Design review of a nanobody against putative aconitase subunit 2

This site on putative aconitase subunit 2 from Bacillales poses a problem of mixed chemistry. Its helices present mostly nonpolar side chains around a glutamine, while the adjoining strands set charged side chains and backbone groups beside more hydrophobic surface. A binder has to cover the nonpolar parts while compensating any polar group that it takes out of water.

Target sequence: MNKIKNVIPIQKAFGDPITSDVVVLTGGFSPRYHLNRVTGEFSVEGHPIDGQKVSGKILVCDYARGGIAAGWALNMLKDKGFAPSALVFMKANPVMVQGAIFADIPIAEGFDEAYFELLKQSTRITLDAEKKQIIIES

Starting nanobody, numbered sequentially along its chain: QVQLVESGGGLVQAGGSLRLSCVVSGSVGIILAEGWYRQAPGKQRELVAAIFSSGSTYYVDSVKGRFTISKDNAKKTVYLQMNSLKPEDTADYFCNLIYEAGDYRSVWGQGTQVTVSS

Computed backbone of the complex, before any changes:
Amino acid sequence: MNKIKNVIPIQKAFGDPITSDVVVLTGGFSPRYHLNRVTGEFSVEGHPIDGQKVSGKILVCDYARGGIAAGWALNMLKDKGFAPSALVFMKANPVMVQGAIFADIPIAEGFDEAYFELLKQSTRITLDAEKKQIIIES
Amino acid sequence: QVQLVESGGGLVQAGGSLRLSCVVSGSVGIILAEGWYRQAPGKQRELVAAIFSSGSTYYVDSVKGRFTISKDNAKKTVYLQMNSLKPEDTADYFCNLIYEAGDYRSVWGQGTQVTVSS
Repeated sequence: MNKIKNVIPIQKAFGDPITSDVVVLTGGFSPRYHLNRVTGEFSVEGHPIDGQKVSGKILVCDYARGGIAAGWALNMLKDKGFAPSALVFMKANPVMVQGAIFADIPIAEGFDEAYFELLKQSTRITLDAEKKQIIIES
Repeated sequence: QVQLVESGGGLVQAGGSLRLSCVVSGSVGIILAEGWYRQAPGKQRELVAAIFSSGSTYYVDSVKGRFTISKDNAKKTVYLQMNSLKPEDTADYFCNLIYEAGDYRSVWGQGTQVTVSS
């Protein structure tokens, strides 16, 4: 039982609170480019997290990548049960925000870079959009 | 407190045109995206067209070349010009606004019915 939890402030968020395993991606994220739409696994040959399951987990990334089709990939992945449970960016973009909100995928933006190493060491986090914070659970 | 009111729906013959309007009222912060969605009876709501803060637009394949989304910032109004209408375009049409007011917000209008007769 943890008596003290690390709390990471975020600037903007939308969605219901969610607690899940975390996957951290250094670099940009595009659901169209980076995810296998059949398996929900990260799928970029040669990438350090290639083959990792992202579906059902909270994905933490540096920034949102991609144009209009990237937002729509989230909707298709959600319909198939392969979407991440939530998205957390240091820098989001309007297409990703719209796609996530329409697909009912919690989304957050604006944690400080200093917390990135803490998030990489974490296994479970809570995204609380109403309080605009991330809680490290383990 | 932010409200969206759609208008311009109605009954039209196949091949005809309609222009939907969505008037935004209330205190709106920074607009991220505005969209038109539709829902036919027994179907899931689907995105039809969107216009993003960048000026970029998106259209679902079934309406490309026939529908145009646009906005008039002075009137706080988003339009959907629908040309060459087909019976399969029959649906309730909803406006959606995604904006920032300290946080991300999403708001929907009540919808306006479009019926395309053959």

All structures and effects on binding described here come from a structure prediction model, not from experiments.

At the start, the binder's CDR1 residues Leu32 and Ala33 and CDR2 residues Phe52 and Tyr58 lie against the helical region around target Ile68, Pro94 and Gln98. Framework Tyr37 and Trp108 cover target Phe102, and CDR3 reaches the strands carrying target Lys12, Ala13, Phe14, Glu109 and Lys132. Each variant is made from the current lead, the best design so far, and compared with it.

The CDR3 mutations E100N and D103G are predicted to weaken binding greatly. They remove binder Glu100's salt bridge to target Lys12, along with the Asp103 side chain, which hydrogen-bonds to the backbone of target Ala13 and rests on Lys132. The variant cannot be placed reliably, and either loss could be responsible.

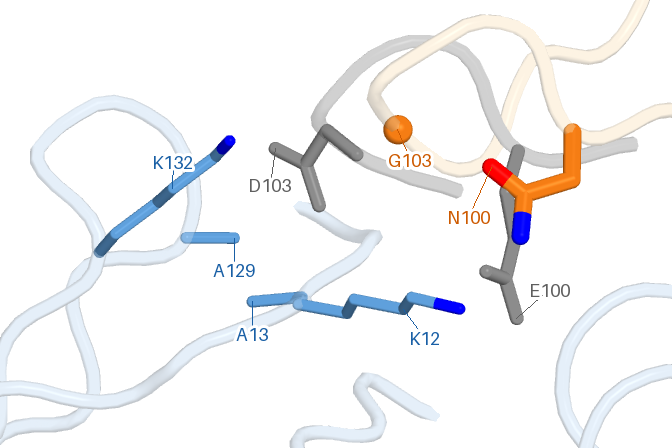
E100N and D103G are shown near target Lys12, Ala13 and Lys132, with old side chains gray, new ones orange and target residues blue. Throughout, dashed lines are the polar contacts of just the one model drawn; the description keeps to bonds found in a majority of the models.

T57W, in CDR2, is predicted to strengthen binding, and this variant becomes the current lead. Both threonine and the much larger tryptophan only graze target Ile68, so the contacts do not explain the gain.

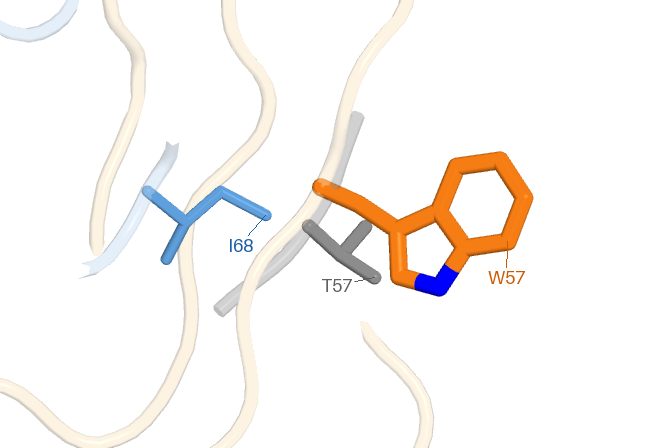
T57W is shown beside target Ile68.

S53G, also in CDR2, leaves predicted affinity about the same and is not kept. The position hardly touches target Pro94 with or without a side chain, suggesting that the serine hydroxyl contributes little.

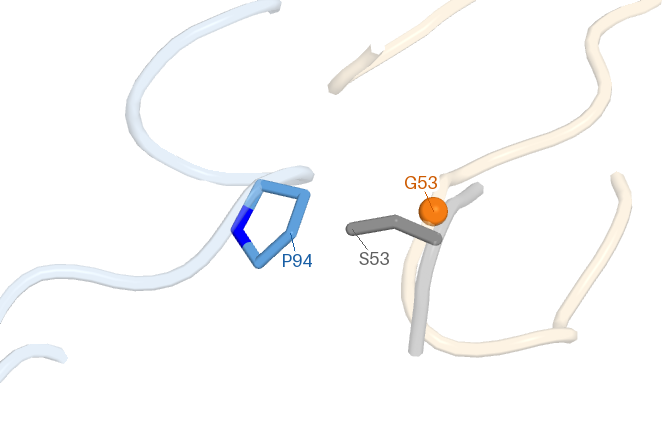
S53G is shown beside target Pro94.

With E100T and Y104F in CDR3, predicted affinity increases, and both mutations are carried forward. Binder Thr100 still lies against target Lys12, giving up the salt bridge but also removing a negative charge close to target Glu109. Binder Phe104 keeps the tyrosine's seat among target Lys12, Ala13, Phe14 and Val97, loses contact with Ile107, and rests against Glu109 instead of hydrogen-bonding to it. Reduced repulsion or a less polar ring could each help, and this pair does not separate them.

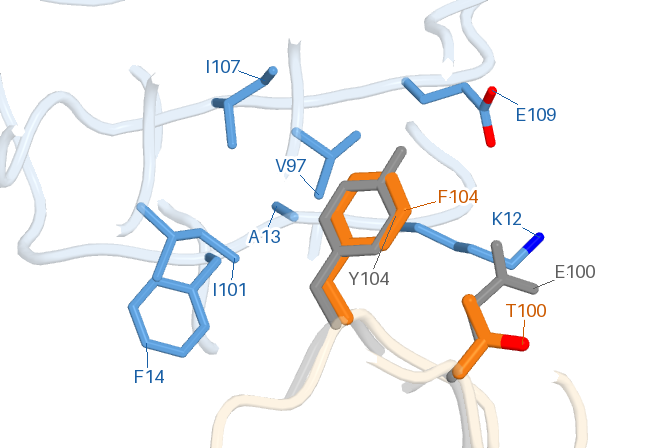
E100T and Y104F are shown with target Lys12, Phe14, Val97 and Glu109.

S53G, made on this new lead, has no appreciable effect on predicted binding. Contact with target Pro94 is marginal before and after, and the lead retains its serine.

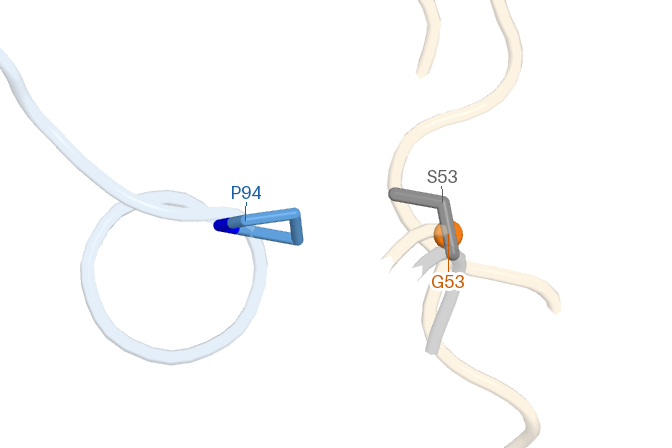
S53G is shown next to target Pro94.

The variant with D103W and F104W is expected to be a much weaker binder. In the lead, these CDR3 positions supply the hydrogen bond to target Ala13 and the ring beside target Phe14 and Val97. Adjacent tryptophans may be too bulky for that space, although the model finds no dependable arrangement in which to check this.

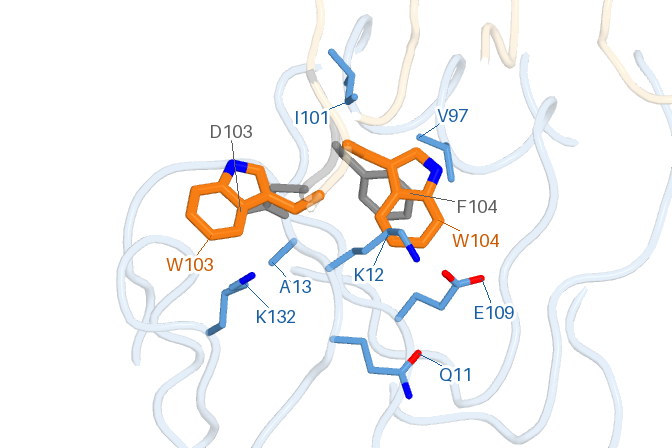
D103W and F104W are laid onto the earlier design's pose near target Lys12, Ala13, Val97 and Lys132.

F104Y alone is predicted to diminish binding sharply. The restored tyrosine regains its hydrogen bond to target Glu109 and its contact with Ile107, so the interface looks no poorer. A plausible explanation is that the bond fails to repay the cost of stripping water from the hydroxyl and the carboxylate. This comparison isolates the advantage of binder Phe104, while any benefit from Thr100 remains unproven.

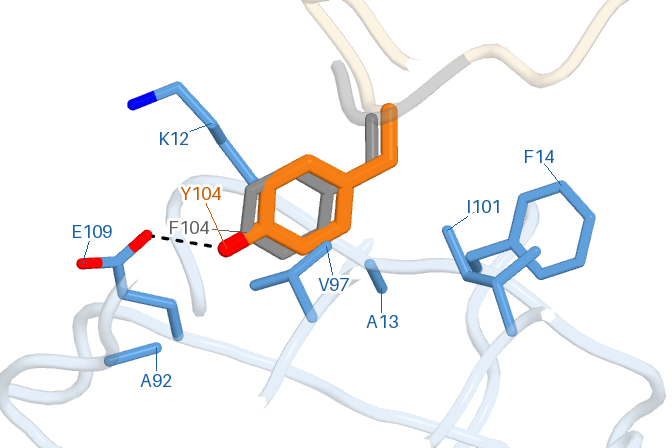
F104Y is shown among target Lys12, Phe14, Val97 and Glu109.

Combining F52L in CDR2 with F104L in CDR3 makes the nanobody far less likely to bind, by the model. The lead's Phe52 covers target Pro94, Val95 and Gln98, while its Phe104 spans helix and strands. With leucines, no convincing complex emerges. Leucine is hydrophobic but smaller and branched, so a broad, flat ring probably matters at one or both positions.

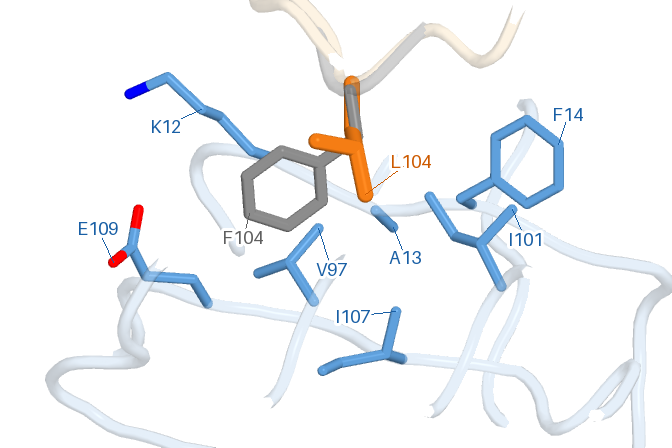
F104L is laid onto the earlier design's pose among target Lys12, Phe14, Val97 and Glu109.

S53G together with D103S is predicted to boost binding, and both enter the current lead. Binder Gly53 still only brushes target Pro94, and Ser103 preserves the hydrogen bond to the backbone of target Ala13. Since S53G alone makes no difference on the same background, the gain points to D103S, at least in the presence of Gly53. Serine may supply the bond at a lower desolvation cost than a charged aspartate.

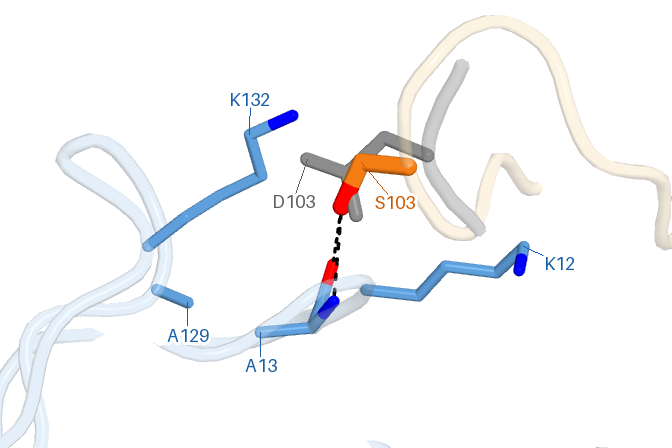
D103S is shown with target Lys12, Ala13 and Lys132.

With the CDR2 mutations F52L and Y58L, predicted affinity decreases steeply. Binder Leu52 retains contact with target Gln98 but no longer covers Pro94 and Val95, whereas Leu58 meets target Ile68 as the tyrosine does. Framework Trp108 also loses its packing against target Phe102. The pattern suggests poorer seating on the helix, though neither mutation is tested alone.

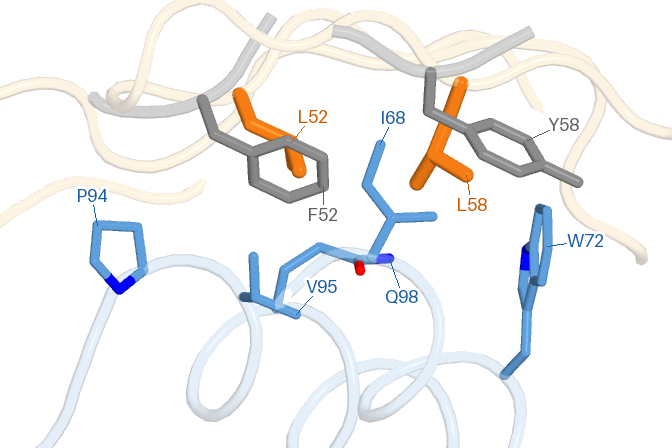
F52L and Y58L are shown with target Ile68, Pro94, Val95 and Gln98.

T100A and S103L, both in CDR3, are predicted to weaken binding severely. Alanine offers less surface than threonine to target Lys12, and a leucine side chain cannot replace serine's hydrogen bond to target Ala13. Either could matter, but the variant's placement is too uncertain to reveal its contacts.

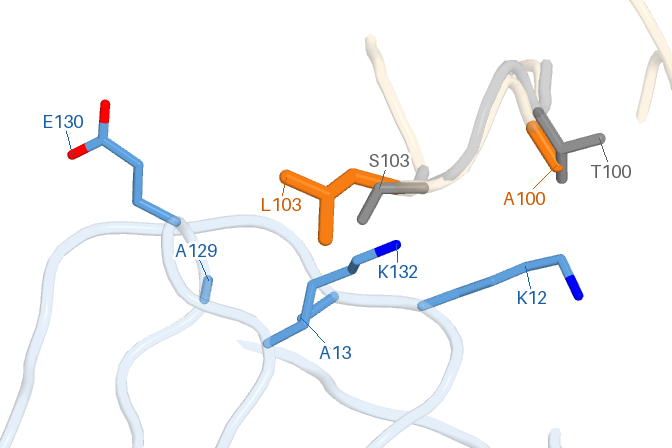
T100A and S103L are laid onto the earlier design's pose near target Lys12, Ala13 and Lys132.

The CDR2 variant S54M is expected to bind about as well as the current lead and is not adopted. Methionine settles against target Pro94, which serine scarcely reaches. The added nonpolar contact may be offset by the cost of ordering a flexible side chain.

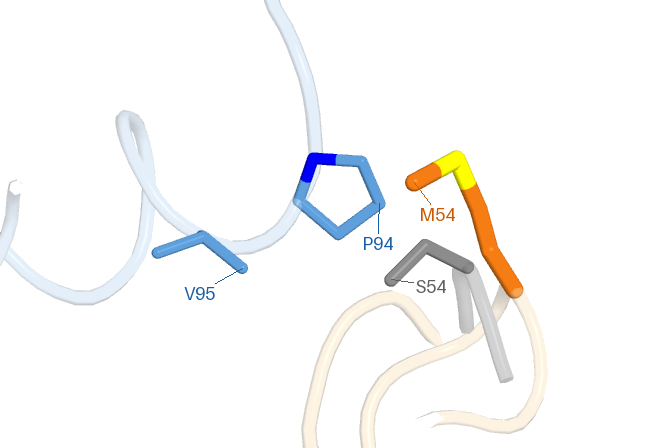
S54M is shown beside target Pro94 and Val95.

S56I in CDR2 with S103G in CDR3 is predicted to diminish binding. Binder Ser56 skims target Ile68 and Val95, and isoleucine skims only Val95. Binder Gly103 loses the hydrogen bond to target Ala13, while the neighboring Phe104 gains a backbone-to-backbone bond with Ala13 and contact with target Ile107. These gains apparently fall short, perhaps because glycine also loosens the loop.

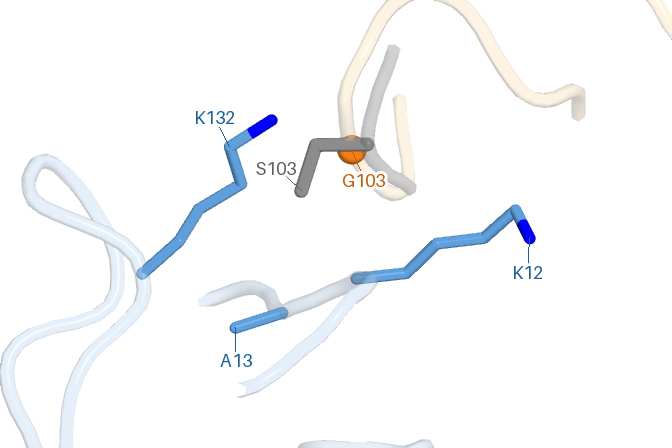
S103G is shown with target Lys12, Ala13 and Lys132.

F104R gives a variant that is much less likely to bind, by the model. It replaces the ring lodged against target Phe14 and Val97 with a flexible, positively charged side chain, and no reliable complex results. Target Glu109 might seem an inviting partner, but the nonpolar surroundings and nearby Lys12 probably make this a poor place for arginine.

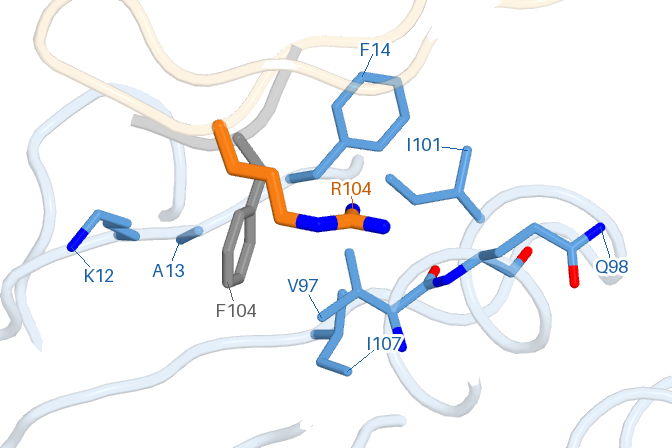
F104R is laid onto the earlier design's pose among target Lys12, Phe14, Val97 and Ile101.

For S103G with F104L, predicted affinity decreases greatly. The binder loses both the hydroxyl that bonds to target Ala13 and the ring that meets target Phe14 and Val97. The model cannot settle on a bound position, which fits a loss of CDR3 anchoring without showing each mutation's share.

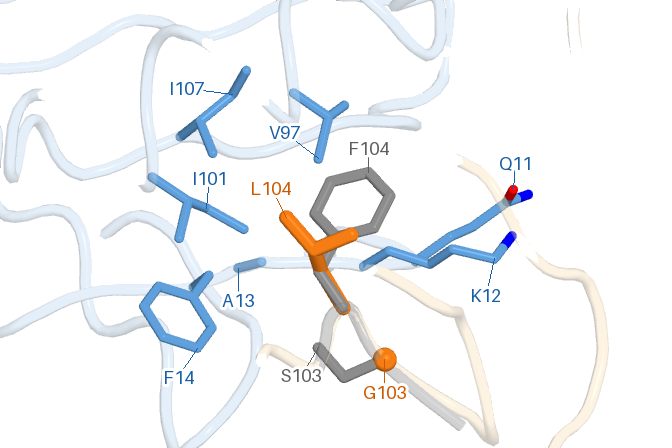
S103G and F104L are laid onto the earlier design's pose near target Lys12, Ala13, Phe14 and Val97.

The variant with S56Y and S103G is expected to be a far weaker binder. Its Tyr56 makes only glancing contact with target Gly67 and Val95, and its Gly103 again lacks the bond to target Ala13, although Phe104 picks up target Ile107. The drop exceeds that of S56I with S103G, suggesting that tyrosine suits position 56 less well in this setting. The compensating backbone bond from binder Phe104 does not appear here.

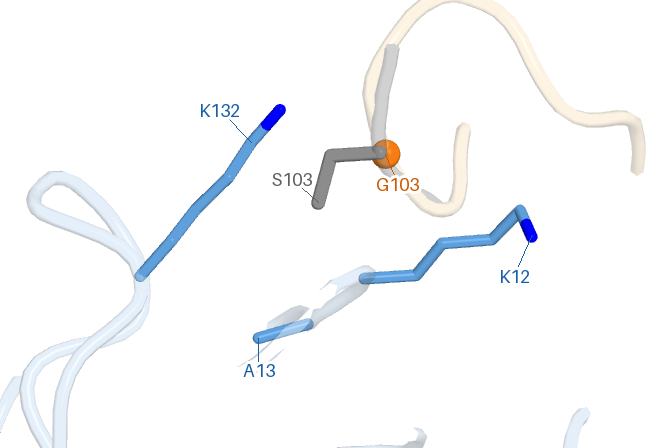
S103G is shown near target Lys12, Ala13 and Lys132.

F52A in CDR2 with R105V in CDR3 is predicted to weaken binding by a wide margin. Binder Ala52 hardly reaches target Val95 and Gln98 and leaves Pro94, and framework Tyr37 loses its hydrogen bond to Gln98. Binder position 105 goes from a faint touch on target Phe14 to no stable contact. The missing ring is the likelier cause, but a role for the arginine cannot be excluded.

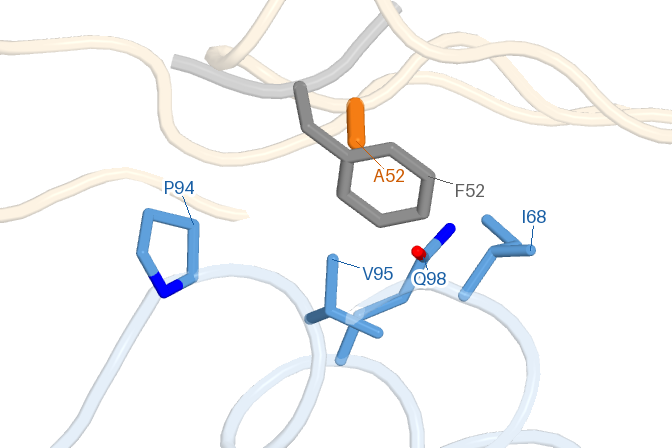
F52A is shown with target Ile68, Pro94, Val95 and Gln98.

With W57T and F104Y, which restore two starting residues, predicted affinity decreases. Binder Thr57 lacks even the tryptophan's light touch on target Ile68, and Tyr104 keeps the ring's packing while adding the hydrogen bond to target Glu109. The direction agrees with the earlier single mutations, though the contacts do not explain why the loss is milder than for F104Y alone on the previous lead.

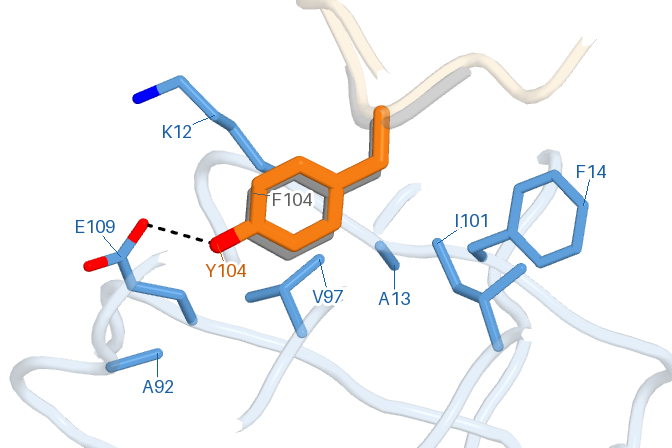
F104Y is shown with target Lys12, Phe14, Val97 and Glu109.

The best design overall carries S53G, T57W, E100T, D103S and Y104F. It is expected to be a much stronger binder than the starting nanobody, and its interface is predicted with confidence.

Final sequence: QVQLVESGGGLVQAGGSLRLSCVVSGSVGIILAEGWYRQAPGKQRELVAAIFGSGSWYYVDSVKGRFTISKDNAKKTVYLQMNSLKPEDTADYFCNLIYTAGSFRSVWGQGTQVTVSS

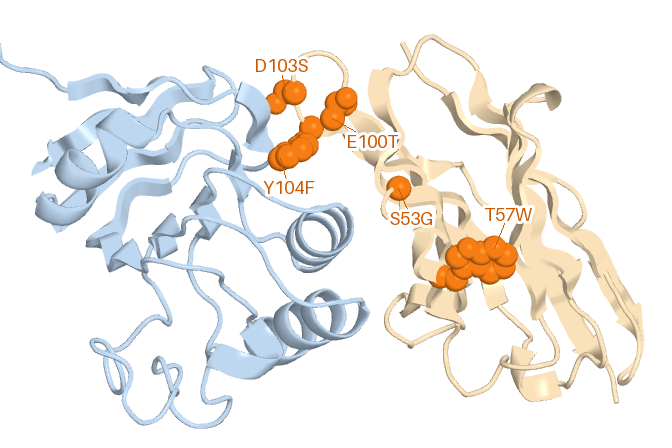
The whole final complex is shown with the target pale blue, the binder pale orange and side chains that differ from the start as orange spheres.

On the helical side of this target, the predictions favor broad hydrophobic cover, with binder Phe52 over target Pro94, Val95 and Gln98, and Tyr58 against Ile68. Binder Leu32, Ala33, Tyr37, Ile98 and Trp108 complete that surface, with Tyr37 hydrogen-bonding to target Gln98, though none of these is varied. Binder Trp57 is favored for reasons the contacts leave open, while the mutations tried alone at 53 and 54 matter little.

Toward the strands, the predictions favor phenylalanine at binder position 104 and a small, neutral hydrogen-bonding residue at 103, such as serine, to meet the backbone of target Ala13. Threonine at 100 is compatible with both. They argue most directly against tyrosine or arginine at 104. On the less certain evidence of paired mutations, they also argue against leucine or tryptophan there, against glycine or bulky hydrophobic residues at 103, and against shrinking Phe52.